Side-chain substitutions in a minibinder against an SbsA Ig-like domain-containing protein

The target is the SbsA Ig-like domain-containing protein from Spirosoma telluris, possibly just one domain of it.

Target sequence: MIGMAPFENGAQSVSTSTSVVTLRFSQKMDTRYYSFGKGPLGIESMARVKRLLGFSEDAKSFSFELEVKPNQRCQLMIGSSFRNENGDRLKPYLIDFKTID

Starting binder sequence: NKLFVFNIDGQYIIINAPDADPEALKIALKEFFGQDGDLTKVKKADAAVDKMAKTKDYDQFEKDIERIGKAYVASQ

Structure prediction before any mutation:
């Protein structure tokens, strides 16, 4: 199971001052694997990964910096390369939100 | 571990995996290239991974994947 901060997925009023996103996992993850790609709305809606900050020490969260444009719908696909310690792969997770300003 | 960042005309594909695990790269690339139903790109990506696994030329691998991702021709 995956969650995220500092905003909920699907949020419609995310500030462009938001720069760091943290994915939270219900299980300890295998830190050797991760992937990111575009969502179904294509490149123009793709939030850019500006910097990878990596897994937490307990391997239950992953952080990265986003670059987003104001007042538009933004997407980023979290790929199934993410997996727990047992090799159970994450179901692809679409980050999908809208910025204000 | 080896981090790969592919930039295909603004489309980012980011994959991190152990460099002793080429099957992880094939699965990840299939996830992204196979979305449009173009099995040709998936087959070419598999071959590029196999070549990279033998040669250990990671720079050429990144170039190969970026070229594959640009496979349909812009008119000239």
């Amino acid at each position: 199971m995956i969650g995220m901060a500092p905003f909920e997925n699907g949020a419609q009023s995310v500030s462009t001052s938001t720069s760091v996103v943290t994915l939270r996992f219900s299980q300890k993850m295998d830190t050797r694997y991760y992937s990111f790609g575009k969502g179904p709305l294509g490149i123009e809606s793709m939030a850019r990964v500006k910097r990878l900050l990596g897994f937490s020490e307990d391997a239950k969260s992953f952080s990265f910096e986003l670059e987003v444009k104001p007042n538009q719908r933004c997407q980023l696909m979290i790929g199934s390369s993410f997996r727990n310690e047992n090799g159970d792969r994450l179901k692809p997770y679409l980050i999908d939100f809208k910025t204000i300003d | 571990n080896k981090l790969f960042v592919f930039n295909i005309d603004g489309q980012y594909i980011i994959i991190n995996a152990p460099d002793a695990d080429p099957e992880a790269l094939k699965i990840a690339l299939k996830e992204f290239f196979g979305q449009d139903g173009d099995l040709t790109k998936v087959k070419k990506a598999d071959a590029a991974v196999d070549k990279m696994a033998k040669t250990k030329d990671y720079d050429q691998f990144e170039k190969d994947i970026e070229r594959i991702g640009k496979a349909y021709v812009a008119s000239q």

All structures and binding effects described here are computed predictions, not measurements.

1. Is valine in place of Tyr12, on the binder's second strand, an upgrade or a downgrade? Result: A predicted upgrade over the starting design. Tyrosine hydrogen-bonds to and lies against the target's Arg48, whereas valine only grazes target Phe36, Gly37 and Met46. Binder Glu31 also settles against target Ser80. The tyrosine's contacts appear dispensable, and a compact residue may fit better. This variant becomes the baseline.

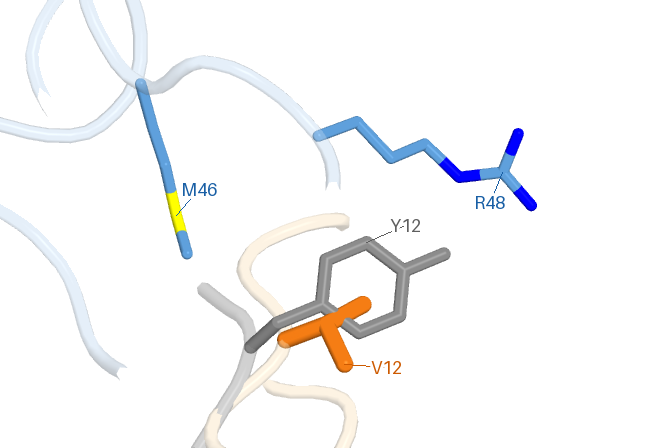
Valine in place of Tyr12 near target Met46 and Arg48, with the old side chain gray, the new one orange and target residues blue. Dashes in these pictures mark polar contacts in a single prediction; a bond that most other predictions lack is treated as absent in the text.

2. Should I worry about putting proline in place of both Leu3, in a binder loop, and Val12? Result: No, predicted binding improves greatly. Pro3 keeps leucine's contact with target Tyr34 but not with Leu52, and Pro12 rests against target Arg48. Binder Ile8 and Asp9 now reach target Ile43, while binder Gln11 hydrogen-bonds to the backbone of target Met46. Proline's rigidity may hold the chain in a favorable shape, but neither substitution can be credited alone. Both enter the baseline.

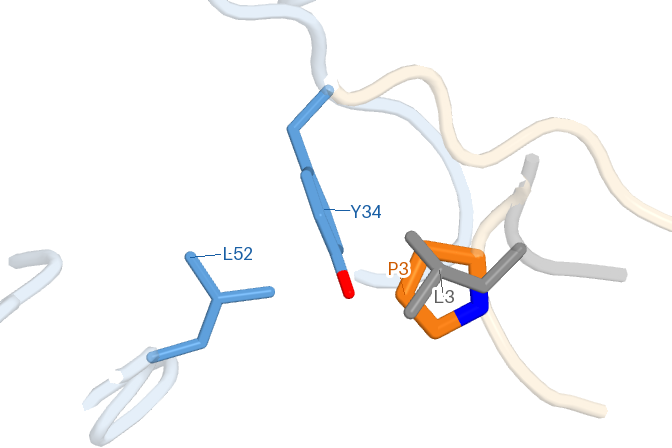
Proline in place of Leu3, with target Tyr34 and Leu52.

3. Would I regret ordering tyrosine in place of Phe32, on the binder's first helix? Result: Probably, as predicted binding gets worse. Phenylalanine lies against target Lys38; tyrosine keeps that contact and adds Gly37. The contacts do not explain the decline, though the extra hydroxyl may be awkward to accommodate. Phe32 stays.

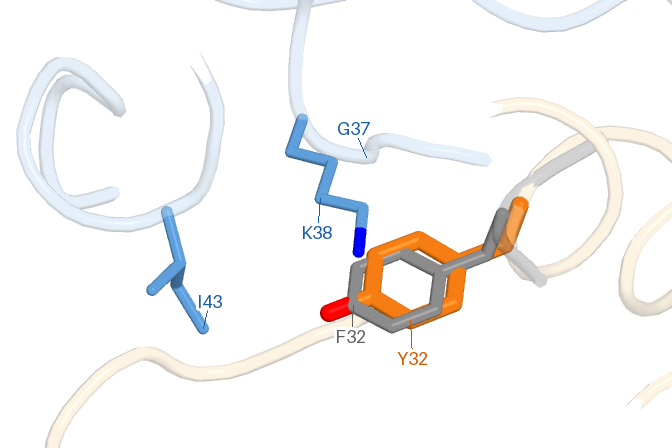
Tyrosine in place of Phe32, with target Gly37, Lys38 and Ile43.

4. Is binding preserved with tryptophan in place of Asn16, on the binder's second strand? Result: No, it is predicted to fall sharply. Asparagine hydrogen-bonds to the backbone of target Arg32 and sits against target Tyr34, with which it also pairs backbone to backbone. The variant cannot be placed reliably on the target, so its contacts are unknown. The position may need a small polar group that can bond to the target's backbone. Asn16 stays.

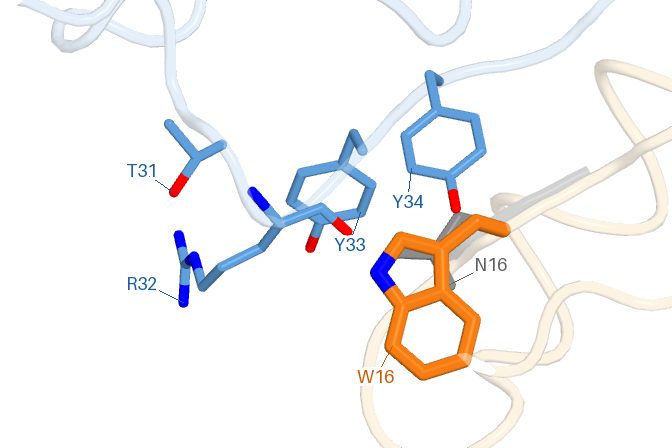
Tryptophan in place of Asn16, with target residues Thr31 through Tyr34.

5. Does arginine in place of Glu31, on the binder's first helix, improve binding, or is it a liability? Result: It is a serious liability in the predictions. Glutamate nestles against target Ser80, hydrogen-bonding to both its side chain and its backbone. Arginine touches target Pro92 instead, and binder Ile14 loses its packing against target Tyr34 and Phe36. A carboxylate accepts hydrogen bonds while arginine's side chain donates them, which probably makes it a poor replacement. Glu31 is kept.

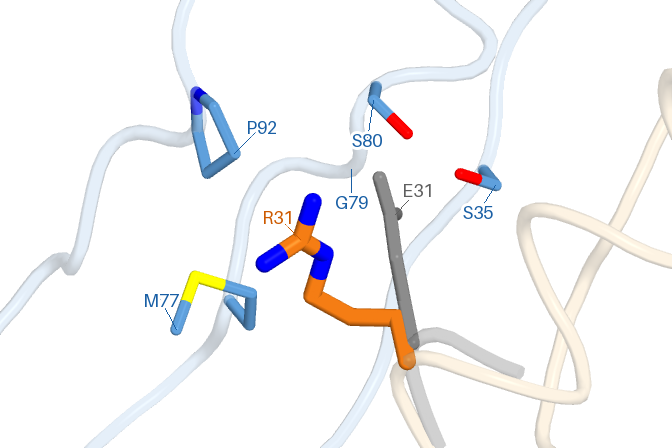
Arginine in place of Glu31, with target Ser35, Met77, Gly79, Ser80 and Pro92.

6. Is valine in place of the binder's Asn16 a step up or a step down? Result: A large predicted step down. Valine makes neither of asparagine's hydrogen bonds to target Arg32 and Tyr34, and only brushes Tyr34. Farther along, binder Asp9 loses target Ile43 and binder Gln11 loses target Met46. Since valine is small, bulk alone cannot explain the trouble at this position, and the missing polar amide is a likelier cause. The baseline stands.

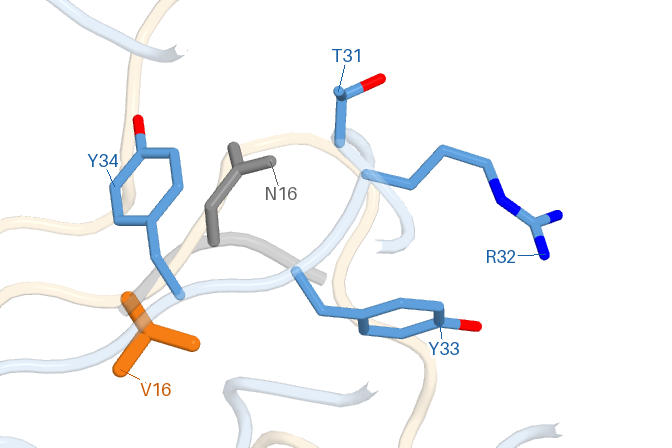
Valine in place of Asn16, with target residues Thr31 through Tyr34.

7. Might glutamine in place of Asn1, at the binder's N-terminus, wreck binding? Result: No, predicted binding is about the same. Although Asn1 touches target Arg32 in the starting design, it has no lasting target contact in the baseline, and neither does glutamine. Lengthening an unengaged amide side chain seems to matter little. Asn1 is retained.

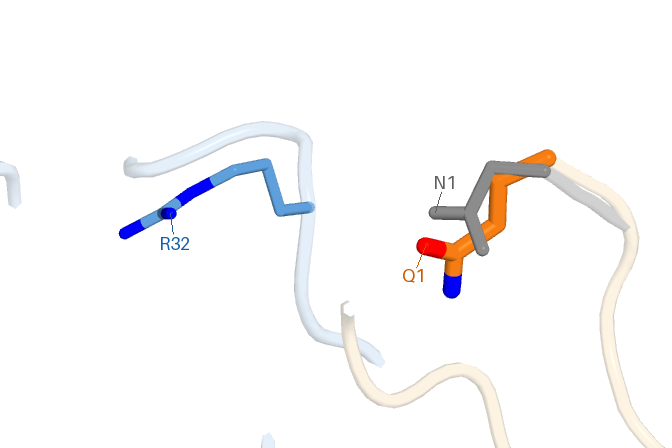
Glutamine in place of Asn1, with target Arg32.

8. Is methionine in place of Asp21, in the loop before the binder's first helix, an order I would regret? Result: Probably, since binding is expected to weaken. Aspartate hydrogen-bonds to target Tyr33, while methionine merely leans on it. Binder Ala24 gains a backbone hydrogen bond to target Ser81, evidently without making up the difference. A polar partner seems to suit this tyrosine better, and Asp21 stays.

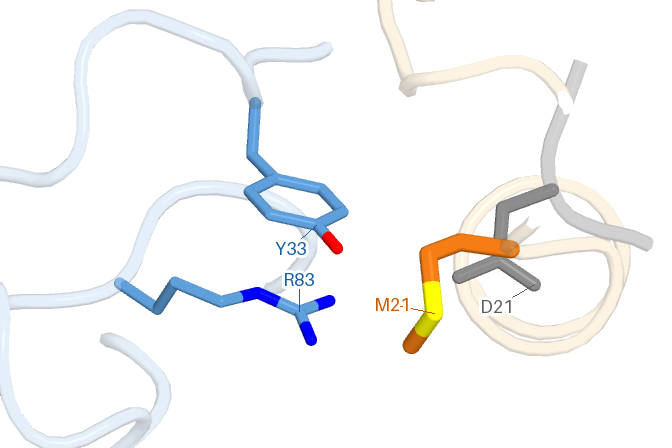
Methionine in place of Asp21, with target Tyr33 and Arg83.

9. Does binding hold up with tryptophan in place of Gln35, in the loop after the binder's first helix? Result: No, the modelled binding is much reduced. Glutamine lies along target Lys38 and hydrogen-bonds to its side chain and backbone. Tryptophan instead meets target Gly39, Pro40 and Met77, and binder Ile14 no longer packs against target Tyr34 and Phe36. The large ring may disturb how the binder sits. Gln35 is kept.

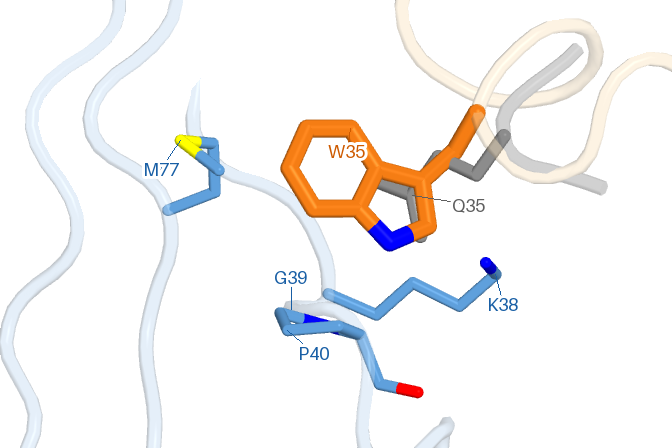
Tryptophan in place of Gln35, with target Lys38, Gly39, Pro40 and Met77.

10. Does isoleucine in place of the binder's loop residue Pro3 help or hurt? Result: It is predicted to hurt. Proline sits against target Tyr34, which isoleucine scarcely reaches. Binder Ile14 loses its packing with target Tyr34 and Phe36, and binder Asn16 loses its hydrogen bond to target Arg32. Proline's compact, rigid ring may help keep that strand seated, so it remains in the baseline.

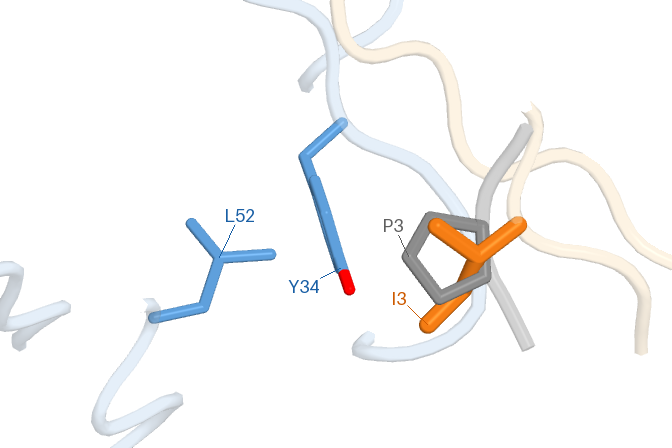
Isoleucine in place of Pro3, with target Tyr34 and Leu52.

11. Is leucine in place of the binder's Gln35 an upgrade or a downgrade? Result: Neither; it is a sideways move in the predictions. Leucine trades glutamine's hydrogen bonds to target Lys38 for packing against target Gly39 and Pro40. Binder Phe32 gains contact with target Ile43 as binder Ile8 loses it, and binder Ile14 again loses its packing with target Tyr34 and Phe36. Tryptophan gives up the same hydrogen bonds and Ile14 contacts, so its bulk is the likelier reason it fares so much worse. Gln35 stays.

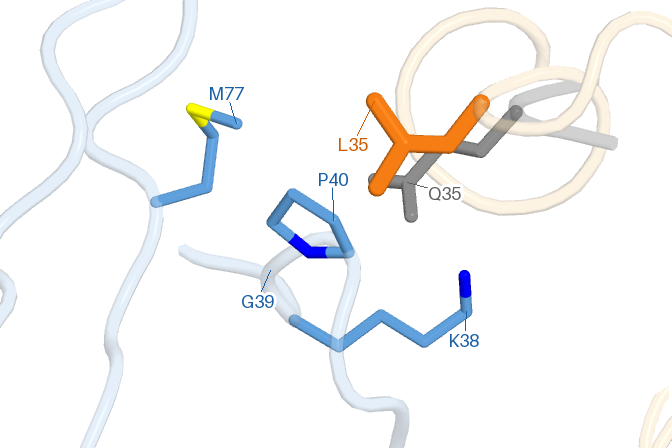
Leucine in place of Gln35, with target Lys38, Gly39, Pro40 and Met77.

12. Should phenylalanine in place of the binder's Asn16 worry me? Result: Yes, binding is predicted to worsen greatly. No dependable bound arrangement emerges to compare with asparagine's hydrogen bonds to target Arg32 and Tyr34. Like tryptophan and valine, phenylalanine lacks a side-chain amide, which supports the inference that this polar group matters. The baseline is unchanged.

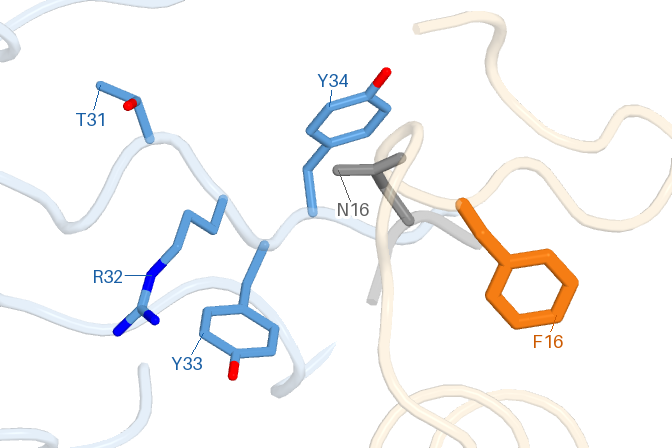
Phenylalanine in place of Asn16, with target residues Thr31 through Tyr34.

13. Would I be sorry to have ordered valine in place of Gln11, on the binder's second strand? Result: Probably, as computed binding declines. Both residues touch target Ile43 and Met46, but only glutamine hydrogen-bonds to the Met46 backbone. Binder Val73 takes up contact with target Ile43 as binder Asp9 loses it, and binder Ile14 loses its contact with target Tyr34. The position appears to reward packing combined with a polar tip. Gln11 is kept.

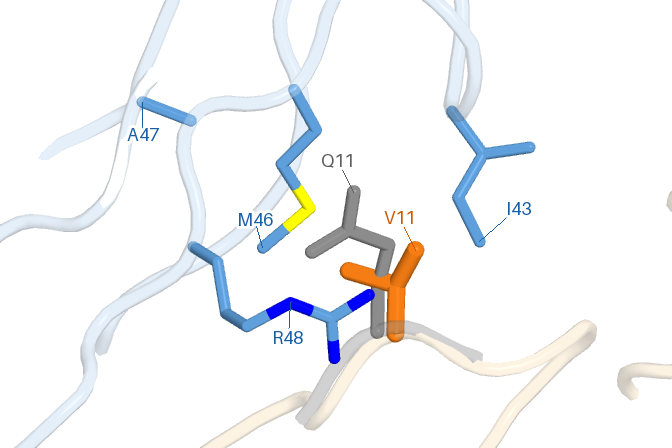
Valine in place of Gln11, with target Ile43, Met46, Ala47 and Arg48.

14. Is binding maintained with tryptophan in place of Ala17, just past the binder's second strand? Result: No, a steep drop is predicted. Alanine lightly touches target Arg32 and Tyr33, whereas tryptophan finds no consistent partner on the target. Binder Pro3 gains contact with target Leu52. These changes do not explain so large a loss, though the loop may lack room for the ring. Ala17 stays.

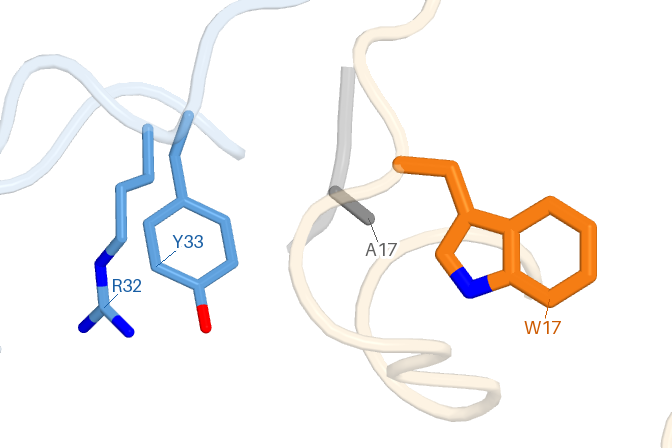
Tryptophan in place of Ala17, with target Arg32 and Tyr33.

15. Is glutamine in place of Glu23, on the binder's first helix, an asset or a liability? Result: Neither; it is predicted to be about neutral. Neither residue holds a contact with the target, so removing the charge presumably matters little. Binder Val73 comes to touch target Ile43, without evident benefit. Glu23 remains.

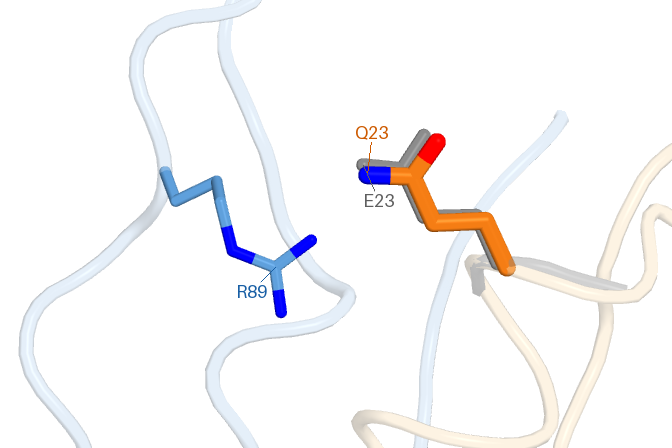
Glutamine in place of Glu23, with target Arg89.

16. Are tyrosine in place of Pro3 and valine in place of Asp9, both in binder loops, together an upgrade or a downgrade? Result: A large predicted downgrade. Tyrosine keeps proline's contact with target Tyr34 and adds Leu52, while valine gives up aspartate's contact with target Ile43. Binder Val73 gains Ile43, and binder Ile14 loses target Tyr34. Losing proline may contribute, as isoleucine there suggests, but the two effects cannot be separated. Neither substitution is kept.

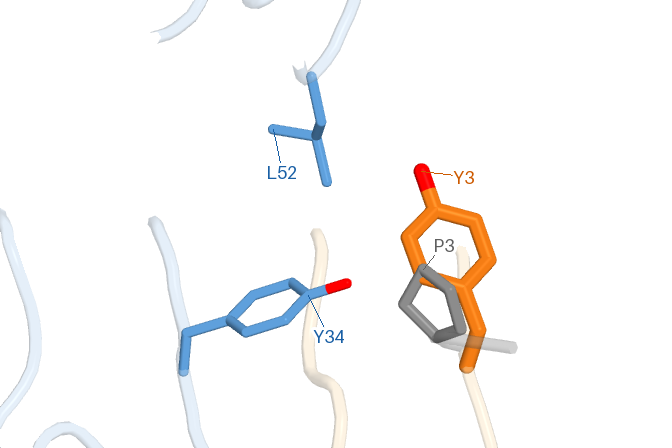
Tyrosine in place of Pro3, with target Tyr34 and Leu52.

17. Is there reason to fear leucine in place of Ile13, on the binder's second strand? Result: No, it is expected to enhance binding. Isoleucine rests on target Met46, while leucine only skims target Phe36 and Gly37. Binder Phe32 gains contact with target Gly37, and binder Ile14 loses it with target Tyr34. The contacts offer no clear explanation, although moving the side chain's branch away from the backbone may let neighbors settle better. Leu13 joins the baseline.

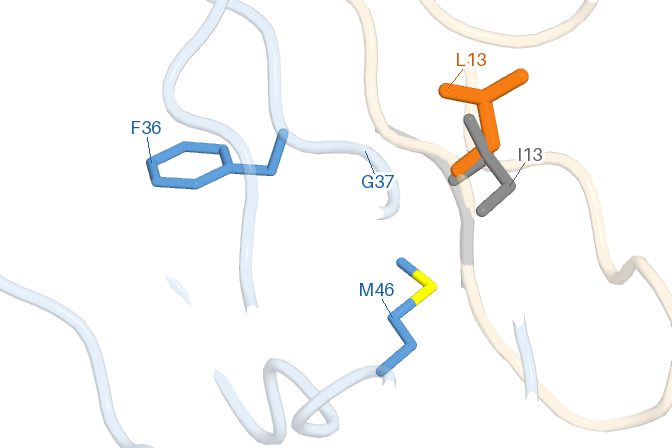
Leucine in place of Ile13, with target Phe36, Gly37 and Met46.

18. Would I regret ordering arginine in place of Tyr72, on the binder's third helix? Result: Very likely, as predicted binding is far worse. Tyrosine lies against target Lys38 and hydrogen-bonds to it, while arginine makes no stable target contact. Binder Phe32 and Gln35 also lose their hydrogen bonds to Lys38, and a new salt bridge from binder Asp36 to that lysine does not compensate. A positive charge probably suits the lysine's surroundings poorly. Tyr72 stays.

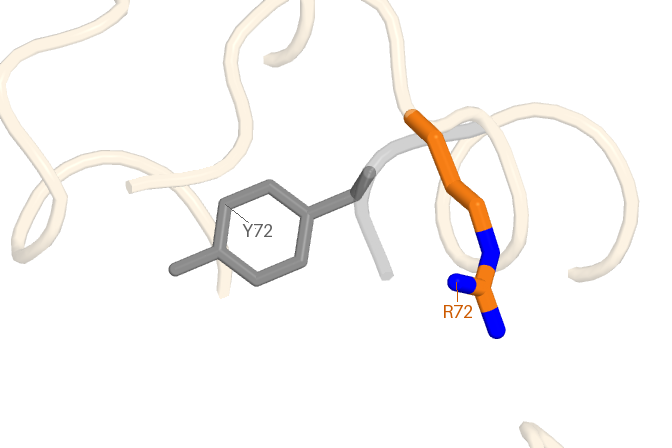
Arginine in place of Tyr72, with the old binder laid onto the new pose and no target residue near enough to draw.

The best design overall is variant 17, with proline in place of Leu3, proline in place of Tyr12 and leucine in place of Ile13. It is predicted to bind far better than the starting design, and its interface is modelled with confidence.

Final binder sequence: NKPFVFNIDGQPLIINAPDADPEALKIALKEFFGQDGDLTKVKKADAAVDKMAKTKDYDQFEKDIERIGKAYVASQ

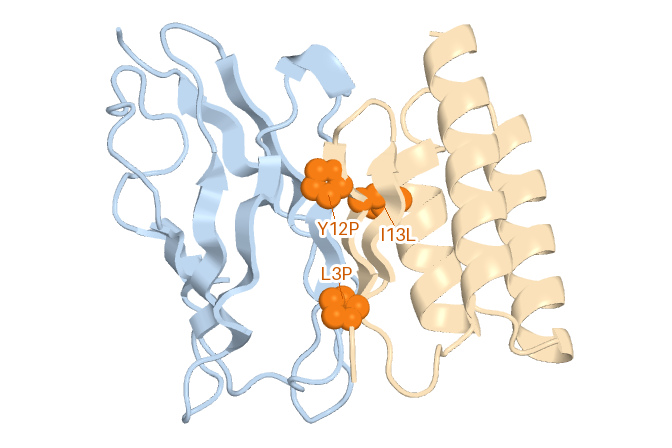
The final complex, with the target pale blue, the binder pale orange and the side chains that differ from the start as orange spheres.

For this target, the predictions favor a binder strand that pairs with the target's backbone, Ile14 with target Phe36 and Asn16 with target Tyr34. Hydrophobic Ile14 also covers target Phe36, Val49 and Leu52, while the small polar Asn16 bonds to the backbone of target Arg32. On the same strand, they favor glutamine at 11 to reach the target's Met46 backbone and leucine over isoleucine at 13. Proline is preferred at 3, against target Tyr34, and a compact residue at 12, though Pro12 is tested only together with Pro3.

Around that strand, the predictions favor acidic hydrogen-bond acceptors at binder positions 21 and 31, facing target Tyr33 and Ser80, and aromatic Phe32 and Tyr72 against target Lys38. Binder position 35 accepts either glutamine or leucine, and positions 1 and 23 tolerate conservative changes. The predictions argue against nonpolar replacements at binder positions 11, 16 and 21, tryptophan at 17 or 35, an added hydroxyl at 32, and arginine at 31 or 72.